# Designing a minibinder for 4-hydroxy-4-methyl-2-oxoglutarate aldolase

The target is 4-hydroxy-4-methyl-2-oxoglutarate aldolase from Pentapetalae: MAFLATAEVCDTNTALLGSGDLRVLPPIFQMYGQSRAFSGPISTVKVFEDNVLVRELLETRGEGRVLVIDGGGSMRCALVGGNLGQLAQNMGWAGIVINGCIRDVDEINGCDIGVRALASHPMKSNKRGHGDKHVPINIAGTLIGEGEWLYADSDGILISTSELSI

The starting binder, our first reference, is: SSKEEIVESVREAYKEIRREKVQNAYEELRDDYKELREEAEENGGDDDALDELEDEYMDAKEDLRSAVNALDEAFNKALDKFAKELEAQ

Here is the predicted structure of the unmutated complex.
């Protein structure tokens, strides 16, 4: 399948950039996972230092979706580790984008998915089950809604209100 | 070569079947856990009983993950042997 380069998408869609229907996430993410490039429809989750809802979503069929996790930017624990990385791969998610941290980096880098996170952190998160699934979220000043589309490669991450033409 | 195409075709067929089977297995495990948890809650299960049930679920998921990894390893070994036999023809 041909992949859309994010730089080319930006060059050829200046009207969408101007209207706000295409947005570029700030360059605050590190790249993890085997897939340097990935794309798909977005499912959102908003949590704070608690990964129960993240696990619940990844336990469903991904069907090529990208899970976008608003972890509030916390750098005090990891929301996704090796087990959840393998679960995402096995359940057919295209990738995970985390406003927060991961752990088990070597194991995650062996997974056939794309992962973006602020950094790694060796401590696990809480298991209290707080948060909200499928809600609008804010990632570093960018508003992201359930069902929007994400396109990522080595240059960055784009959010589009609808699927781009391929 | 047509031999390389045959090997790749077998690999792709395995990936498709594996993906569906593995996803079904995870879904069945999750659905079974949800049902058992609901029954335990209806029957007055305490926090210790619910924690035990969740621990069993997490253990079963780990077993499933290990089984999937073992299946992939066994398939790759069998495919390598198949490819070598095909080259020898």
């Amino acid at each position: 399948m041909a992949f859309l380069a994010t730089a080319e998408v930006c060059d050829t869609n200046t009207a969408l950039l101007g209207s706000g229907d295409l947005r570029v996430l700030p360059p605050i993410f590190q790249m993890y996972g085997q897939s340097r490039a990935f794309s798909g429809p977005i499912s959102t989750v908003k949590v704070f230092e608690d990964n129960v809802l993240v696990r619940e979503l990844l336990e469903t069929r991904g069907e090529g979706r990208v899970l976008v996790i608003d972890g509030g930017g916390s750098m005090r624990c990891a929301l996704v580790g090796g087990n959840l990385g393998q679960l995402a791969q096995n359940m057919g998610w295209a990738g995970i984008v985390i406003n927060g941290c991961i752990r088990d980096v070597d194991e995650i880098n062996g997974c056939d998915i794309g992962v973006r996170a602020l950094a790694s952190h060796p401590m696990k998160s809480n298991k209290r089950g707080h948060g909200d699934k499928h809600v609008p979220i804010n990632i570093a000043g960018t508003l992201i809604g359930e069902g929007e589309w994400l396109y990522a490669d080595s240059d960055g991450i784009l959010i589009s209100t609808s699927e781009l033409s391929i | 070569s047509s031999k390389e195409e045959i090997v790749e075709s077998v690999r792709e067929a395995y990936k498709e079947i594996r993906r569906e089977k593995v996803q079904n297995a995870y879904e069945e495990l999750r659905d079974d856990y949800k049902e058992l948890r609901e029954e335990a809650e209806e029957n007055g299960g305490d926090d210790d009983a619910l924690d035990e049930l969740e621990d069993e679920y997490m253990d079963a998921k780990e077993d499933l993950r290990s089984a999937v990894n073992a299946l992939d390893e066994a398939f790759n070994k069998a495919l390598d042997k198949f490819a070598k036999e095909l080259e020898a023809q």

All structures and binding effects here are computed predictions, not measurements.

## Helix 1 and the target loops

The first candidate changes R to L at position 19, where the binder's arginine has no steady target contact. True or false: is binding predicted to weaken?

False; it is predicted to strengthen, and this becomes the reference. L19 rests against target G92. Either that packing or the removal of a positive charge could explain the gain.

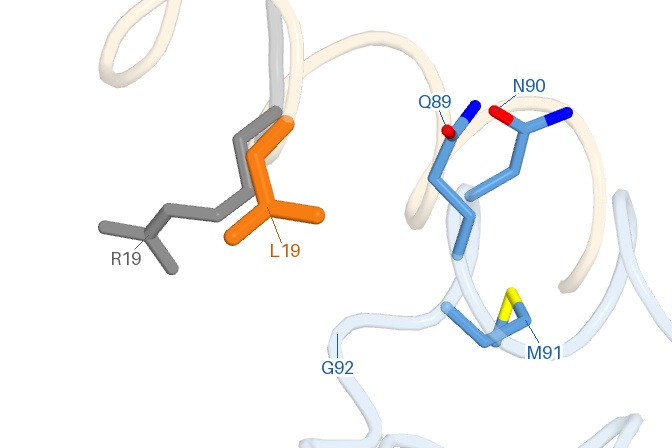
R to L at position 19 near target M91 and G92, with the old side chain gray, the new one orange and target residues blue. The close-ups each come from a single predicted structure, whose polar contacts are dashed; the text counts only contacts that most of the models share.

Binder E20 forms a salt bridge with target R61, Y26 lies against target L87, N90 and M91, and E62 has no steady partner. Does combining E to D at position 20, Y to L at 26 and E to W at 62 reduce predicted binding?

Yes, sharply, and no reliable bound arrangement emerges. Losing the broad tyrosine ring is a plausible cause, but the mutations cannot be separated.

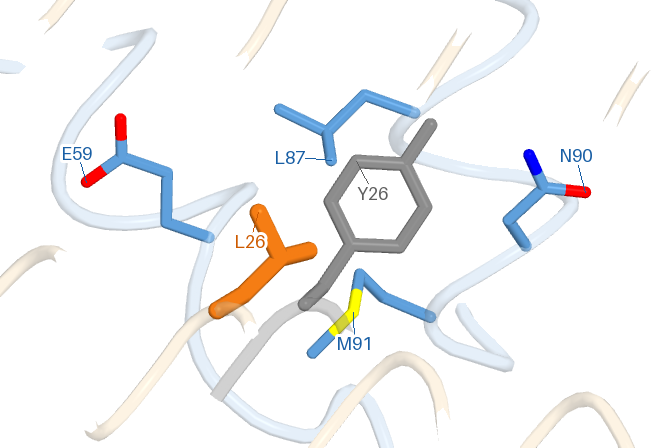
Y to L at position 26, with target E59, L87, N90 and M91.

Binder E27 lies along target R61 and pairs with its charge. Would you expect E to Y at position 27 to improve on the reference?

No, it is a large predicted step backward, leaving the binder's placement uncertain. This lone mutation suggests that a bulky, neutral ring cannot replace the acid beside that arginine.

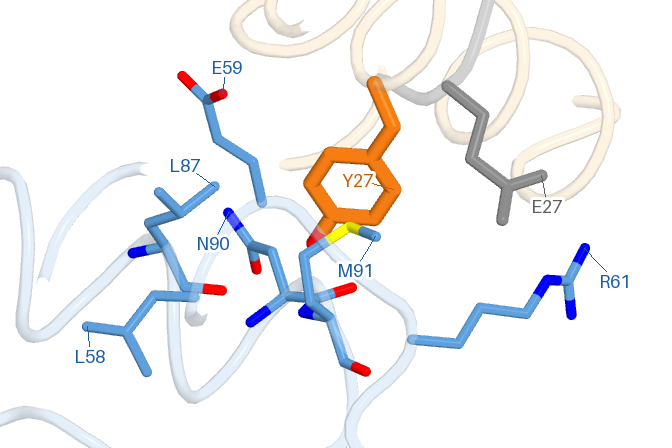
E to Y at position 27, laid onto the reference's pose, near target E59, R61 and M91.

## Helix 2 and the target helices

Binder L19 touches target G92, while R65 contacts target Q86, hydrogen-bonds to N83 and pairs with E107. Does L to I at position 19 with R to W at 65 raise, lower or preserve predicted binding?

It lowers it greatly, and no convincing complex forms. Rigid tryptophan may fit poorly where flexible arginine lay, though the branched isoleucine could also contribute.

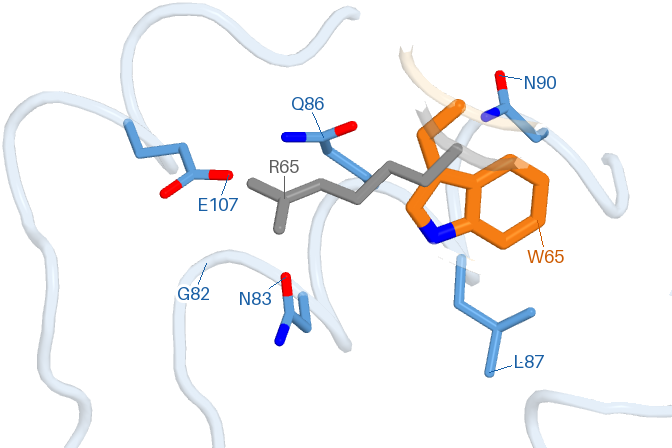
R to W at position 65, with target N83, Q86 and E107.

Binder E62 has no lasting hold on the target. Does E to Q at position 62 represent an improvement?

No; predicted binding is about the same, and the reference stays. Q62 only grazes target N83, so the charge here seems unimportant.

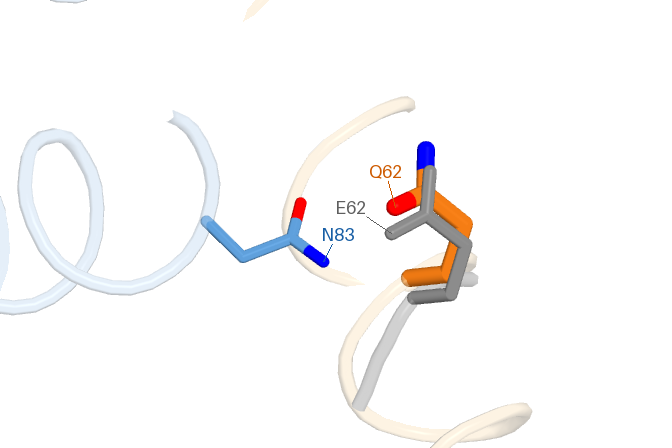
E to Q at position 62, beside target N83.

Binder K61 forms a salt bridge with target E59 but sits near the target's positive R55. True or false: does K to Q at position 61, together with E to Q at the unengaged position 62, weaken predicted binding?

False; it improves, and both mutations carry forward. Binder Q61 hydrogen-bonds to target E59, Q62 brushes target N83, and R65 loses its bridge to target E107. Since the mutation at 62 does little alone, position 61 probably supplies the gain, keeping a polar contact while relieving repulsion.

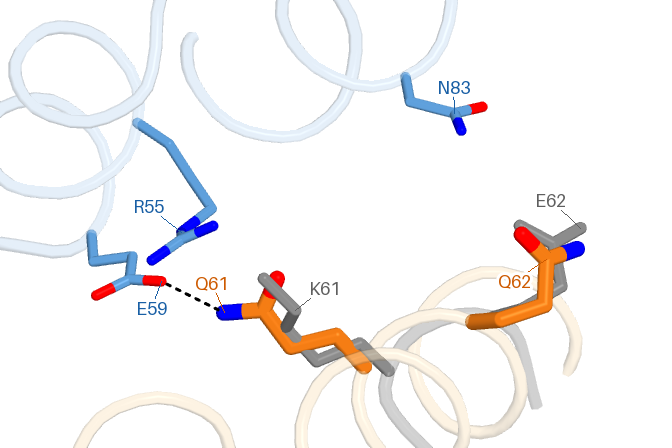
K to Q at position 61 and E to Q at 62, with target R55, E59 and N83.

## Around target R61 and M91

Binder Q23 leans on target R61 and M91, while R30 lies against target E59 and hydrogen-bonds to its backbone. Does Q to E at position 23 with R to K at 30 reduce binding?

Yes, predicted binding falls steeply. E23 keeps its packing and adds a salt bridge to target R61, while K30 still touches target E59 but loses the backbone bond. That loss, or the cost of placing a charge against methionine, may outweigh the new bridge.

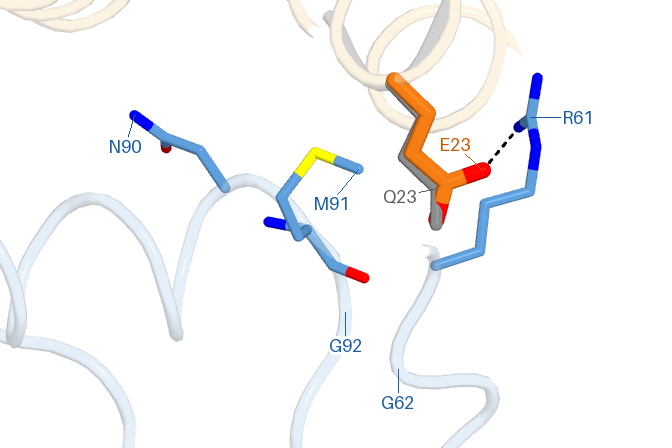
Q to E at position 23, with target R61 and M91.

Another candidate changes K to I at position 21, which has no steady target contact, and Q to I at 23, against target R61 and M91. Would you expect an improvement?

Yes, one is predicted, and this becomes the reference. I23 keeps the same neighbours, I21 stays unengaged, and binder L19 settles back against target G92. A nonpolar residue at 23 probably suits methionine and the arginine's carbon stem, although neither mutation is tested alone.

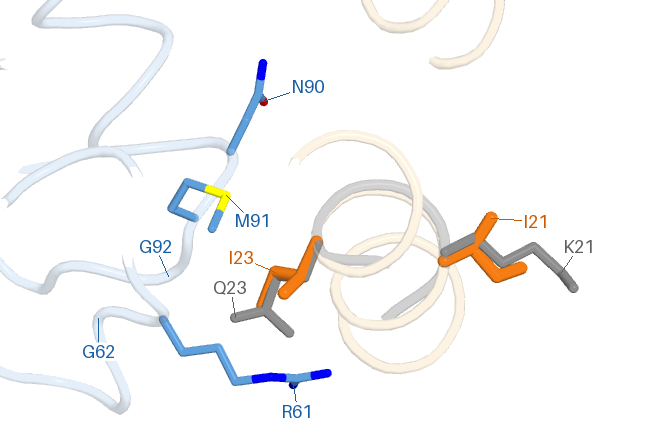
Q to I at position 23 and K to I at 21, with target R61, M91 and G92.

Binder L19 meets target G92, and N24 hydrogen-bonds to target R61. Does L to G at position 19 with N to P at 24 raise, lower or preserve predicted binding?

It roughly preserves it, so the reference stands. G19 loses contact, P24 only skims target R61, and the links from binder E20 to target R61 and binder Q61 to target E59 disappear. The contacts do not explain this tolerance, especially as both new residues usually destabilize helices. Leucine's packing at 19 appears dispensable.

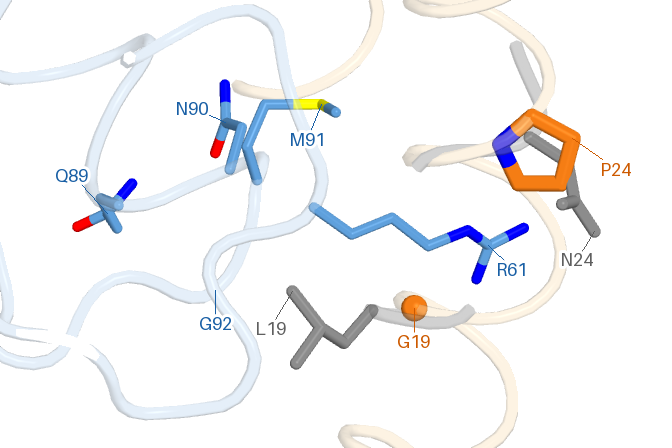
L to G at position 19 and N to P at 24, with target R61 and G92.

## Across both binder helices

Binder E54 pairs with target R55, and R65 rests on target N83 and Q86. Does E to D at position 54 with R to M at 65 represent an improvement?

No; predicted binding is neither better nor worse, and neither mutation is kept. The shorter D54 loses its bridge, while M65 extends the packing to target L87. Binder Q61 and Q62 gain hydrogen bonds to target R55 and N83, respectively, so gains and losses may cancel.

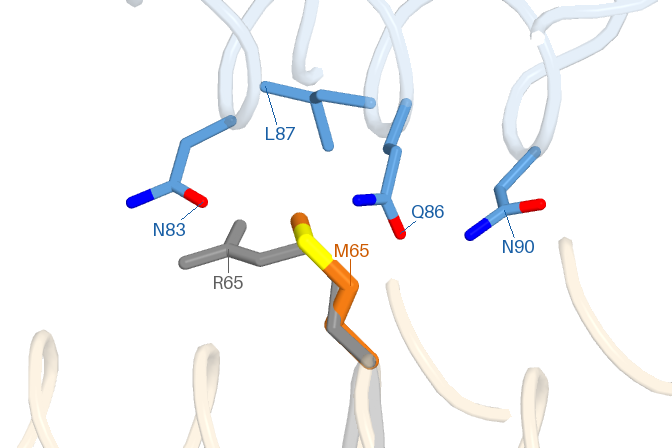
R to M at position 65, with target N83, Q86 and L87.

Binder I23 touches target R61 and M91, N24 bonds to that arginine, and Y26 covers target L87, N90 and M91, hydrogen-bonding to N90. True or false: do I to Y at position 23, N to Q at 24 and Y to I at 26 together weaken binding?

True, the candidate is predicted to bind less well. Y23 adds a bond to target M91's backbone, but Q24 disengages and I26 touches only target E59 and M91. Binder E27 also stops packing against target R61, and binder K15 loses a bridge to target D112. A ring at 23 may not compensate for one removed at 26.

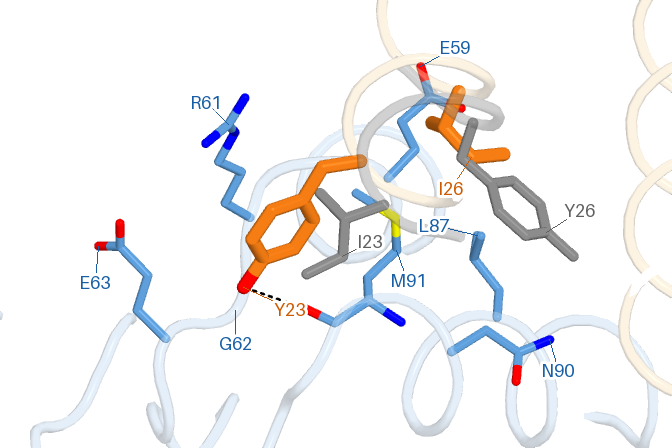
I to Y at position 23 and Y to I at 26, with target R61, L87, N90 and M91.

Binder R18 hydrogen-bonds to target N90, and R30 to the backbone of target E59. Does R to L at position 18 with R to H at 30 reduce predicted binding?

Yes, severely, with no dependable placement on the target. Leucine's side chain cannot donate a hydrogen bond and histidine has less reach than arginine, so either could be responsible.

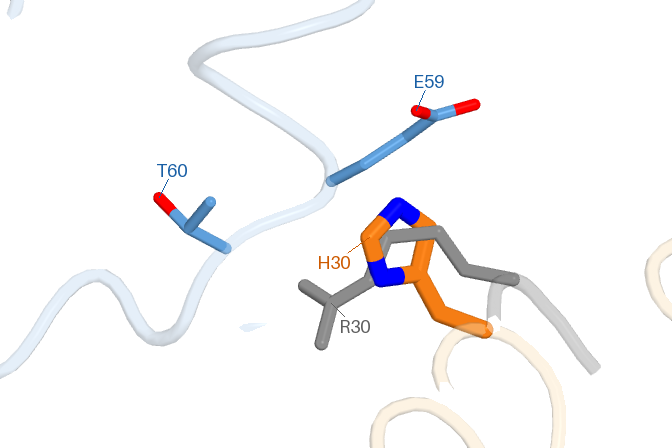
R to H at position 30, with target E59 and T60.

## Around target Q86 and E59

Binder N69 hydrogen-bonds to target Q86. Would you expect N to S at position 69 to improve on the reference?

No, it is a predicted step backward. S69 hardly reaches target Q86, probably being too short to keep the bond.

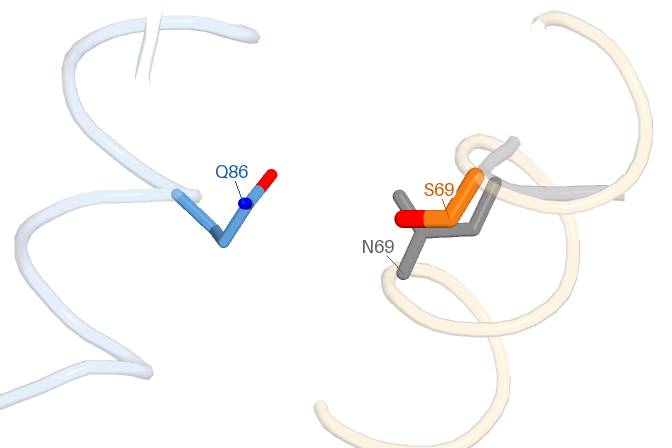
N to S at position 69, beside target Q86.

Consider again the bonds from binder R18 and R30 to target N90 and E59. Does R to I at position 18 with R to E at 30 raise, lower or preserve predicted binding?

It lowers it drastically, leaving no trustworthy complex. Both side-chain donors are gone, and binder E30 may also repel target E59.

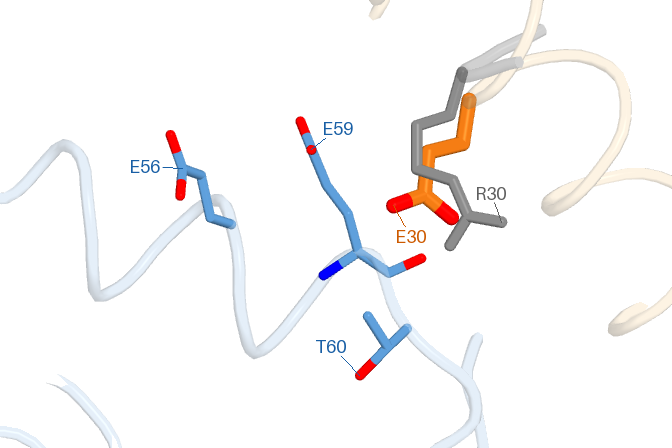
R to E at position 30, with target E56, E59 and T60.

Binder I23 contacts target R61 and M91, A60 has no steady partner, and R65 meets target N83 and Q86. Does combining I to M at position 23, A to K at 60 and R to A at 65 improve binding?

Yes, predicted binding improves, and all three enter the reference. M23 keeps both neighbours, K60 stays unengaged, and A65 touches target Q86. Binder Q61 now reaches target L87, while binder K15 and N69 lose their bonds to target D112 and Q86. Flexible methionine and small alanine may allow a closer fit, but no single mutation can be credited.

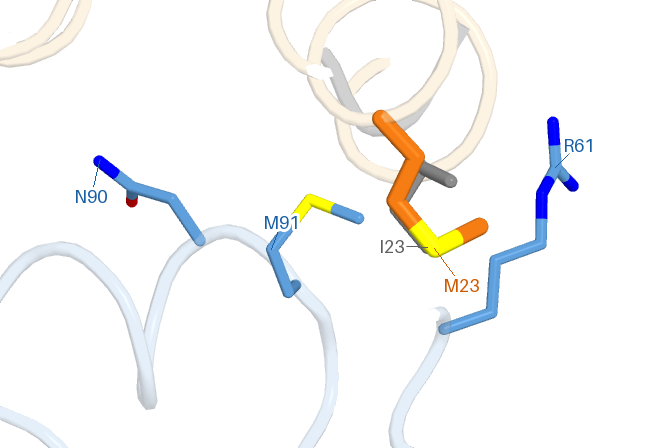
I to M at position 23, with target R61, N90 and M91.

Binder N69 now only brushes target Q86, and A78 makes no steady contact. True or false: does N to S at position 69 with A to S at 78 weaken binding?

False; predicted binding holds, and the reference stays. S69 likewise grazes target Q86, and S78 is unengaged. Shortening residue 69 probably costs little because its hydrogen bond is already gone.

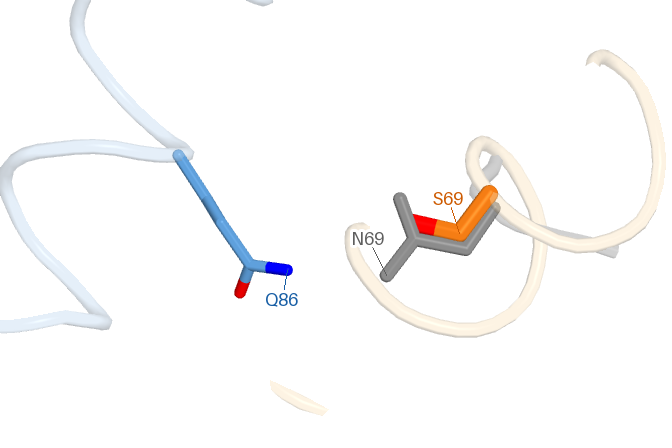
N to S at position 69, with target Q86.

## The whole interface

The best design is the reference carrying M23, K60 and A65 along with the earlier L19, I21, Q61 and Q62. It has a confidently modelled interface and is predicted to bind far better than the start: SSKEEIVESVREAYKEIRLEIVMNAYEELRDDYKELREEAEENGGDDDALDELEDEYMDKQQDLASAVNALDEAFNKALDKFAKELEAQ

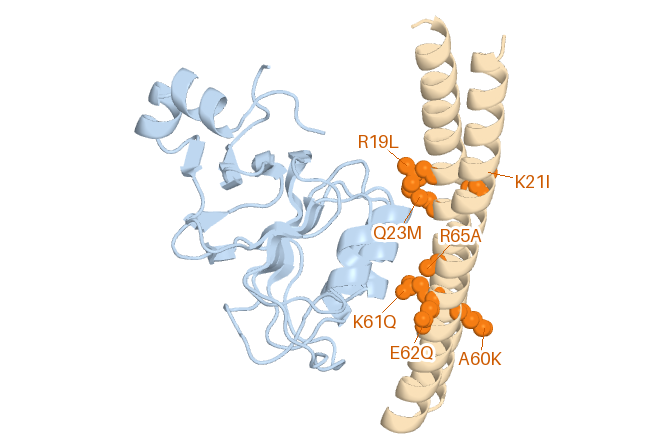
The final complex, with the target pale blue, the binder pale orange and side chains that differ from the start as orange spheres.

On binder helix 1, the predictions favor an acid at 27 facing target R61, supported by the apparently less essential E20 and N24. They favor methionine or isoleucine at 23 and tyrosine at 26 around target M91, leucine over arginine at 19, and arginines at 18 and 30 to reach target N90 and E59. Much of this evidence comes from combined mutations.

On helix 2, they favor neutral, polar glutamine at 61 near the target's oppositely charged R55 and E59, which binder E54, Y57 and M58 also contact. Alanine suffices at 65, and asparagine at 69 seems to matter only while it bonds to target Q86. The predictions argue against tyrosine at 27 and, less directly, against tryptophan at 65, removing the ring at 26, or replacing the arginine at 30.